Substitutions in a minibinder against RsfS

The target is the bacterial ribosomal silencing factor RsfS.

Target sequence: MCTALRASSDKKALDIVVLDLREVATFTDYFMITSGTNQRQVQAIADEVVEQLKKEGTRAARVEGYKTAEWILVDYGDFVVHVFEEKARRFYDLERLWRDAARVPLPTDLADESESSLRRRQS

Starting binder sequence: SLLRDLRAAVEEAKNSERALQAVLKTFGAVSKKAAEEGSVSEEELRQIRETLREGERILRRLQQ

A model of the two together, with the target as the first chain:
């Protein structure tokens, strides 16, 4: 999971959210949901996630939607990575569909990067 | 089970086009993985595929 988060952040993925599904489903333990601003960035995020996890010996069982890149789904079994184009994320709204799942706090360094991109300091 | 999770998700999503699209894509991907790995029986897989097809029919009615 942490590797997928860092790979996504390295490709400037937006609004990274992790949902804990263990209390609400049996088919997986976690969703990671994030966005890219265009098709190429969505593909680049998914590619980096797949590459970095492969280096750790974790192989994706299935990748769906790669060519259109409206919504790429990468199924690792124990977790599923969802990379959306921004409009598709709001349309499908997985976060509402799975709203009973707890949100998992991001590692501190990734949370700081998100705040930095939202808060601009001149110093 | 995967089949029970899928049936519950379709029932919950059956009145919303966007929710049902999300359910069908998510469970379509997960069930294909389960079939490739052999982690579900052939009978369970048939029932999963039937449930996915029923969900697709419901989706088409919502889209009309």
């Amino acid at each position: 999971m942490c590797t997928a988060l860092r790979a996504s952040s390295d490709k400037k993925a937006l609004d990274i959210v992790v949902l804990d599904l263990r209390e609400v489903a049996t088919f997986t333990d976690y969703f990671m949901i994030t966005s890219g601003t265009n098709q190429r960035q969505v593909q680049a995020i998914a590619d980096e996630v797949v590459e970095q996890l492969k280096k750790e010996g974790t192989r994706a069982a299935r990748v769906e939607g790669y060519k259109t890149a409206e919504w790429i789904l990468v199924d690792y079994g124990d977790f599923v990575v969802h990379v959306f184009e921004e409009k598709a994320r709001r349309f499908y709204d997985l976060e509402r569909l799975w709203r009973d799942a707890a949100r998992v706090p991001l590692p501190t360094d990734l949370a700081d990067e998100s705040e930095s991109s939202l808060r601009r300091r001149q110093s | 089970s995967l089949l029970r999770d899928l049936r519950a998700a379709v029932e919950e999503a059956k009145n919303s086009e966007r929710a049902l699209q999300a359910v069908l894509k998510t469970f379509g991907a997960v069930s294909k993985k389960a079939a490739e790995e052999g982690s579900v029986s052939e009978e369970e897989l048939r029932q999963i595929r039937e449930t996915l097809r029923e969900g697709e029919r419901i989706l088409r009615r919502l889209q009309q």

All structures and effects on binding described here are computed predictions, not measurements.

1. How does the starting binder respond to R18I+F27K+A29S? Prediction: The combination is expected to be very harmful, and no reliable bound structure emerges. Originally, binder R18 rests on target F91, binder F27 on target F27, and binder A29 on target E64 and L73. Putting a charge at an aromatic contact is a plausible cause, though the three substitutions cannot be separated.

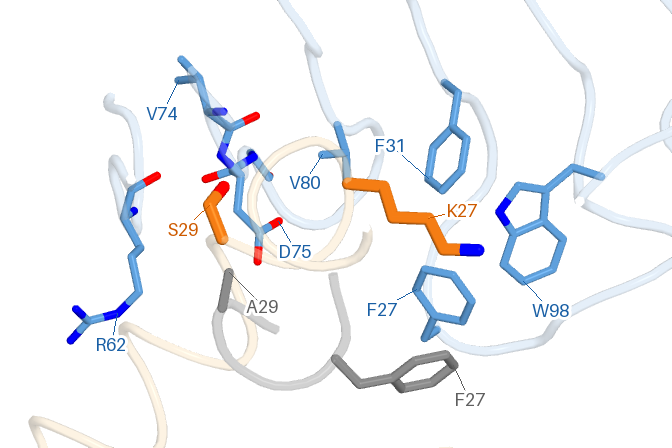
A29S and F27K overlaid on the earlier pose near target F27 and R62, with old side chains gray, new ones orange and target residues blue. Dashes in these pictures mark polar contacts in a single prediction; the text counts only contacts that most of the models share.

2. What does K25F do to the starting binder? Prediction: It is predicted to improve binding greatly. In helix 2, binder K25 lay against target W71 and L73 and hydrogen-bonded to the W71 backbone. Phenylalanine gives up that bond but touches both residues and target E64, while binder T26 gains contact with target L73. A ring probably suits this largely nonpolar patch better than a charged chain. This variant becomes the working design.

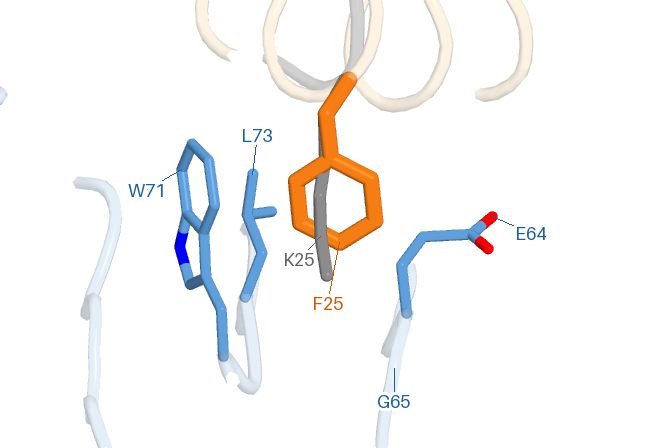
K25F beside target E64, W71 and L73.

3. What happens with A29L? Prediction: Modelled binding is severely impaired. Binder A29 sits against the target strand carrying L73, and with leucine there the binder cannot be placed with confidence. The site probably lacks room for a larger side chain, and alanine stays.

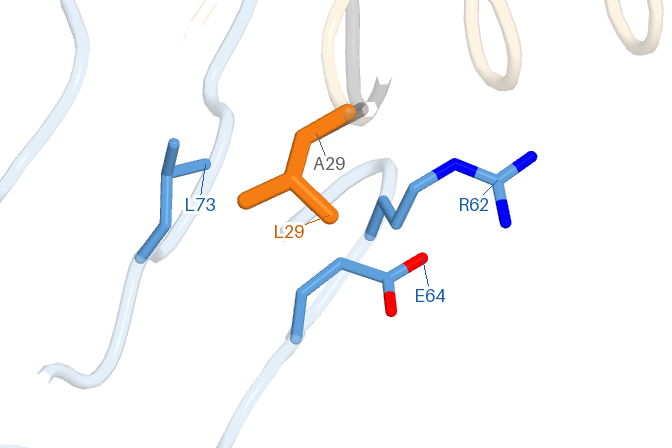
A29L near target R62, E64 and L73.

4. How does S16D+T26V fare? Prediction: The pair is predicted to be helpful and joins the working design. Binder S16, in a loop, had no persistent contact, whereas aspartate forms a salt bridge with target R96. Binder T26 touched target L73, whereas valine meets target F27, W71 and W98. Replacing a hydroxyl with a methyl should suit these aromatic neighbours, but either substitution could supply the gain.

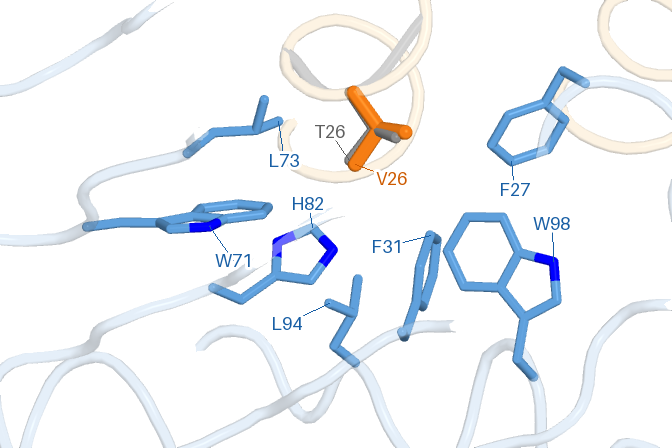
T26V among target F27, W71, L73 and W98.

5. What is the effect of A22L? Prediction: It is expected to be very harmful and is dropped. Binder A22 fits against target W71 and Y92, and the leucine variant has no dependable binding pose. The helix may approach these rings too closely to admit more bulk.

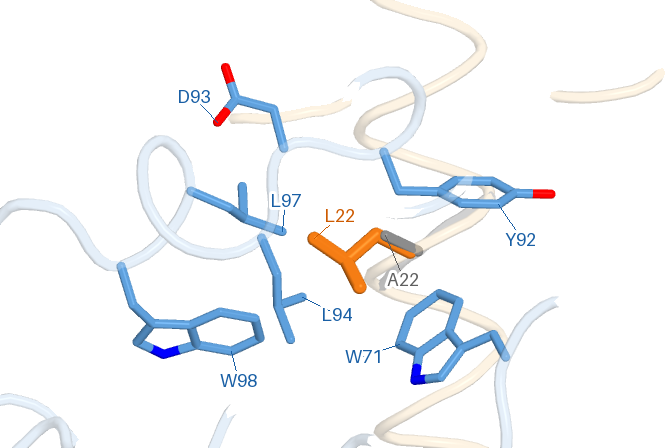
A22L overlaid on the earlier pose, near target W71 and Y92.

6. What follows from L20M+K33R+E36D? Prediction: Computed binding improves, and the working design takes all three. Binder K33 touched target A61 and D75. Arginine keeps both, reaches target G77, forms a salt bridge with D75 and hydrogen-bonds to the backbone of target F27. Binder position 36 pairs with target R62 either way, and position 20 has no lasting contact. Arginine's multiple hydrogen-bond donors are the likeliest explanation, though this trial does not isolate them.

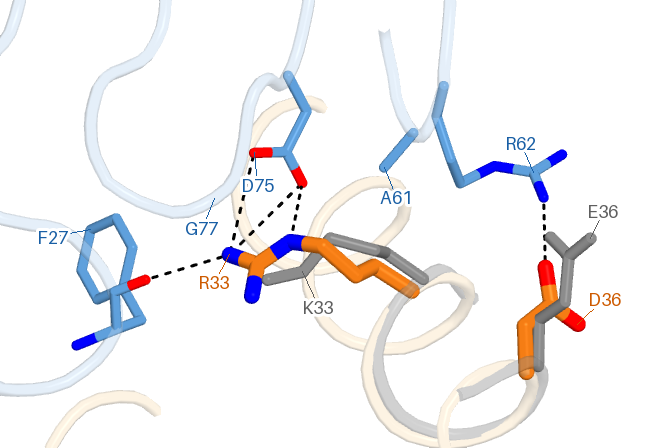
K33R and E36D with target F27, R62 and D75.

7. How does A29Y compare with the working design? Prediction: It is predicted to impair binding greatly, so alanine remains. Tyrosine touches target R62 and E64 but loses alanine's contact with target L73. As with leucine, the side chain seems too large to sit where the methyl did.

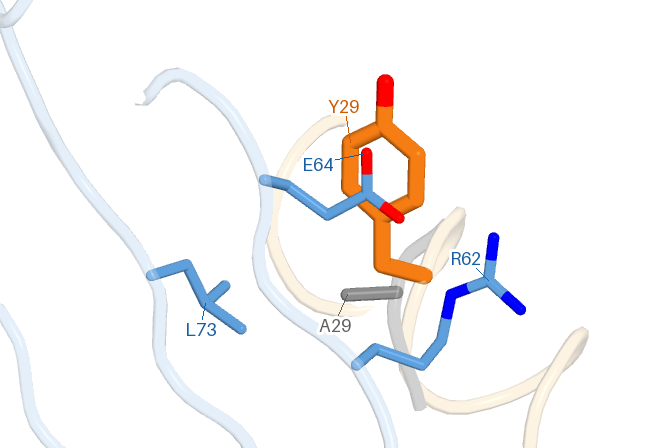
A29Y beside target R62, E64 and L73.

8. What does R4T+F25I+K32Y do? Prediction: The set is predicted to be harmful and is not kept. Binder I25 touches only target W71, losing E64 and L73. Binder Y32 removes a positive charge near target R62 but forfeits the salt bridge to target E64, and the bridge from binder D36 to R62 also disappears. Binder position 4 makes no stable contact either way. Lost packing and lost charge pairs could both contribute.

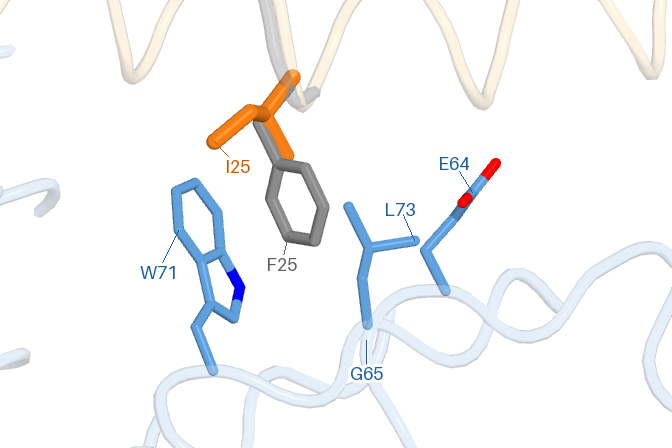
F25I beside target E64, W71 and L73.

9. What comes of S1D+V26T? Prediction: Binding is expected to weaken, and the working design stands. Binder position 1 keeps its backbone hydrogen bond to target T26. Threonine at binder position 26 trades target F27, W71 and W98 for L73. This reverses the contact change in trial 4 and supports a preference for valine, although neither trial changes that position alone.

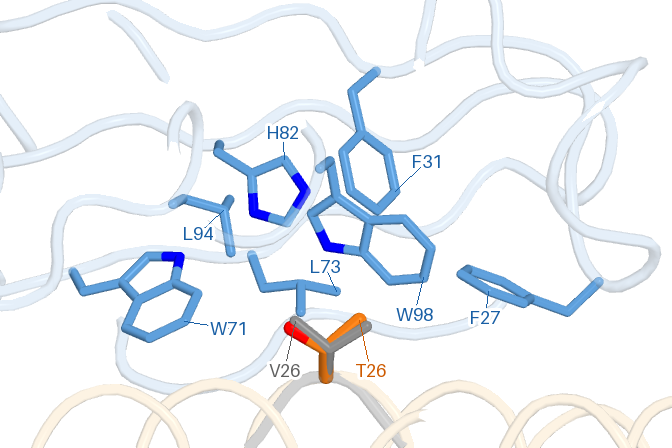
V26T among target F27, W71, L73 and W98.

10. How does the binder respond to A22Y+F27W? Prediction: The pair is computed to be very harmful and is set aside. Binder A22 touched target W71, and binder F27 touched target F27 and W98. Enlarging both leaves no trustworthy model of the complex. Crowding at position 22 would agree with trial 5, but tryptophan may contribute.

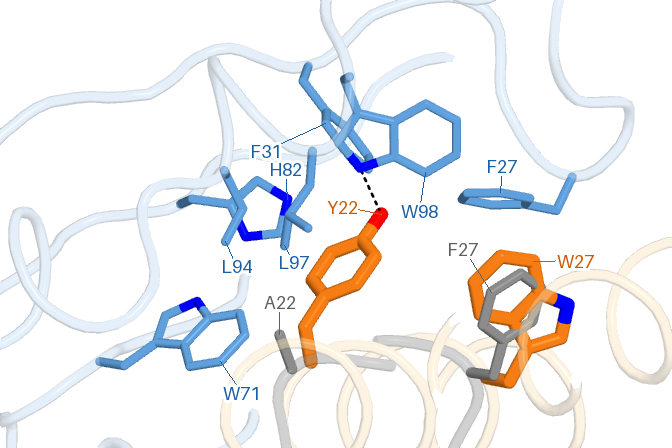
A22Y and F27W near target F27, W71 and W98.

11. What is the effect of R33E? Prediction: It is predicted to impair binding, so arginine stays. Glutamate retains only the contact with target A61, losing G77, the D75 salt bridge and the bond to the target F27 backbone. Binder V26 also loses target W98. A carboxylate is probably repelled by D75 and cannot replace arginine as a hydrogen-bond donor.

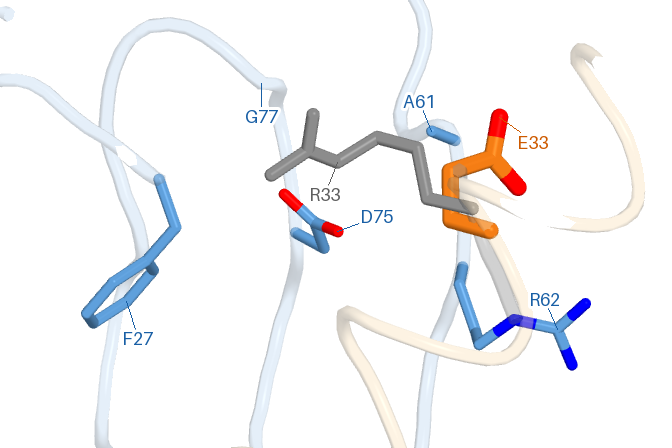
R33E near target F27, A61 and D75.

12. How does R4P+R33K fare? Prediction: It is expected to be harmful and is not adopted. Lysine touches target A61 and D75 without arginine's salt bridge or hydrogen bond. Elsewhere, binder V26 loses target W98, while binder D5 gains a bond to the target F27 backbone and binder A29 reaches target E64. Positive charge alone may be insufficient at position 33, but proline, despite lacking a stable target contact, could also disturb helix 1.

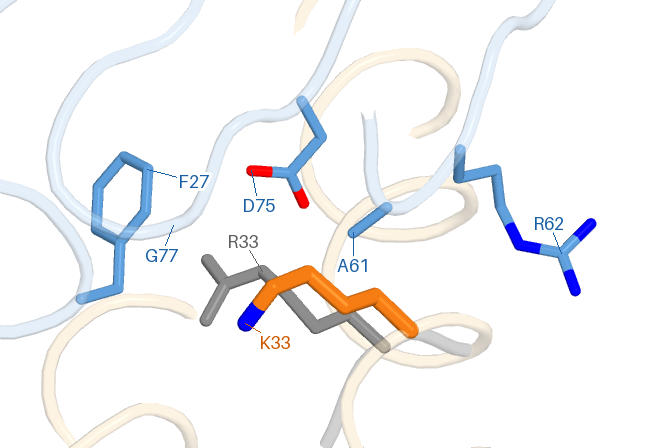
R33K near target A61, D75 and G77.

13. What happens with R18M+V23L+R33K? Prediction: Modelled binding is greatly impaired, and none is carried forward. Binder M18 still touches target F91, and binder L23 adds target W98 to the contact with L97. Binder K33 lies against target A61, R62, D75 and G77 but lacks arginine's polar bonds. That loss may matter, though the contacts do not explain so large a decline.

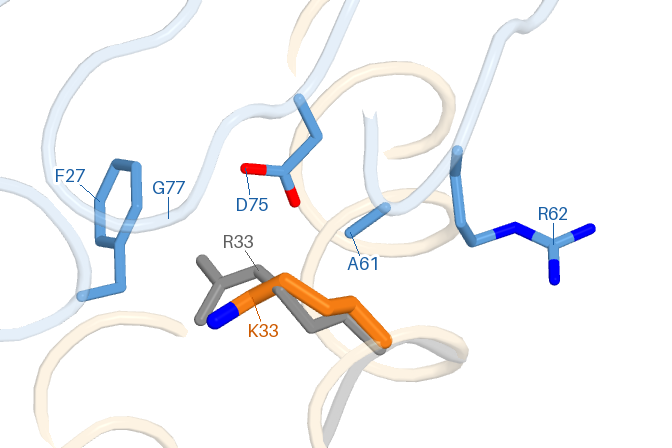
R33K with target A61, R62, D75 and G77.

14. What does R18V+A29E do? Prediction: The pair is predicted to be very harmful and is discarded. Binder R18 touched target F91 and binder A29 touched target L73, but the variant has no convincing bound arrangement. Glutamate brings bulk and charge to an apparently tight site near target E64, although valine's share of the effect is unknown.

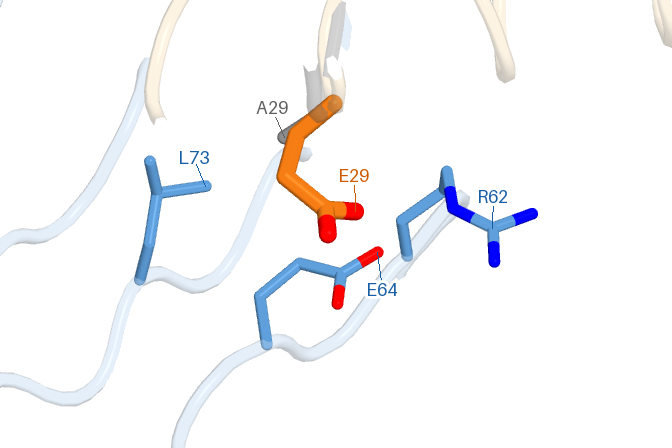
A29E overlaid on the earlier pose, near target R62, E64 and L73.

15. What follows from F27L+R33F? Prediction: Binding is predicted to suffer, leaving the working design unchanged. Binder L27 keeps target F27 but loses W98. Binder F33 covers target A61, D75 and G77, as arginine did, without the salt bridge or hydrogen bond. Binder V26 gains target F31, and binder R18 bonds to the target F91 backbone while approaching the like charge of target R96. Either substitution could be responsible.

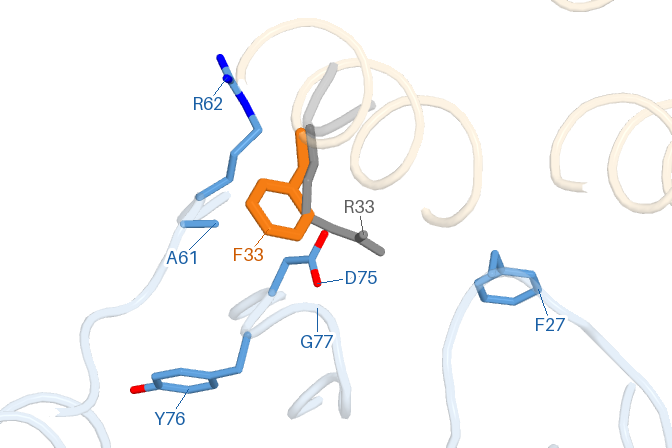
R33F beside target A61, D75 and G77.

16. How does D5W+V26D compare? Prediction: It is expected to be very harmful, gives no reliable pose and is rejected. Binder D5 lay along target loop residues A25, T26 and F27, hydrogen-bonding to the side chain and backbone of T26. Tryptophan is unlikely to preserve those bonds, while aspartate at binder position 26 would bury a charge among target F27, W71 and W98. Both may be costly.

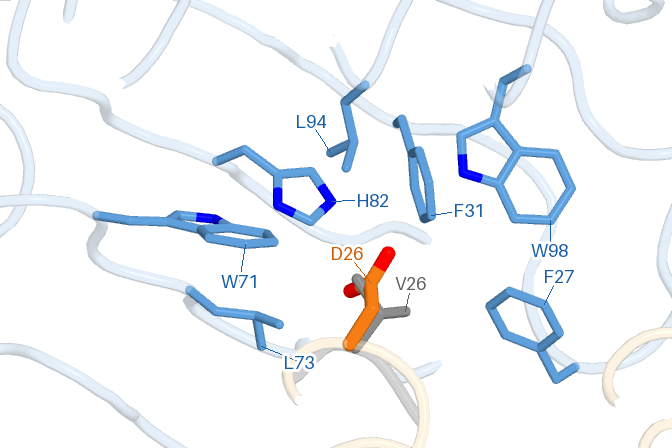
V26D among target F27, W71 and W98.

17. What comes of L2E+A22I+F25V? Prediction: The set is predicted to impair binding greatly and is not retained. Binder L2 only grazed target T26 and F27, whereas glutamate makes a backbone hydrogen bond to the former and rests on the latter. Binder I22 extends beyond target W71 to Y92, L94, L97 and W98. However, binder V25 loses target E64 and L73, and binder F27 loses target W98. The added contacts at position 22 may reflect crowding, and removing the ring at position 25 probably hurts too.

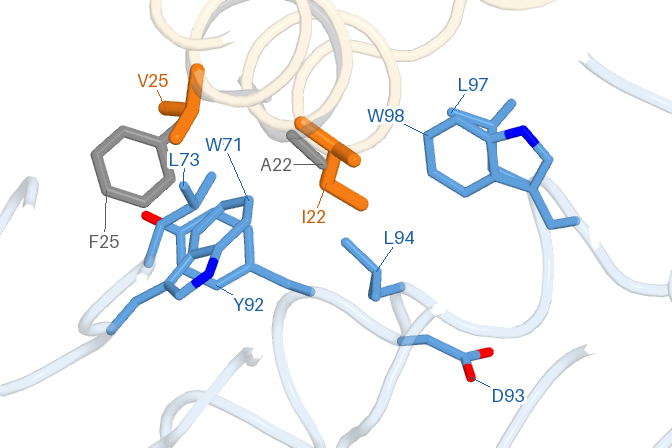
A22I and F25V near target W71, L73, Y92 and W98.

The best design overall is the working design from trial 6, carrying S16D+L20M+K25F+T26V+K33R+E36D. It is predicted to bind far better than the start, and its interface is modelled with confidence.

Final binder sequence: SLLRDLRAAVEEAKNDERAMQAVLFVFGAVSKRAADEGSVSEEELRQIRETLREGERILRRLQQ

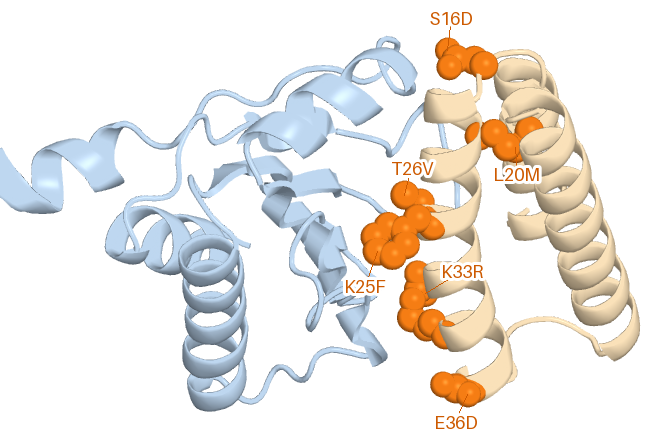
The final complex, with the target pale blue, the binder pale orange and side chains that differ from the start as orange spheres.

Against RsfS, the predictions favor a helix that presents a nonpolar face to target F27, W71, L73, L97 and W98. Phenylalanine at binder position 25 has the clearest support. Binder V26 and F27 also appear favored, though they change only alongside other substitutions. Binder positions 22 and 29 do best as alanine, probably because it lets the helix lie close.

Around this face, the predictions favor matched polar groups, especially binder R33 reaching target D75 and the target F27 backbone. In the model, binder D5 hydrogen-bonds to target T26, and binder E12, K32 and D36 pair with target R99, E64 and R62 respectively, though their individual contributions are untested. The predictions argue against extra bulk at binder positions 22 and 29 and an acid at 33. More tentatively, they disfavor small branched side chains at 25 and polar or charged ones at 26 and 27.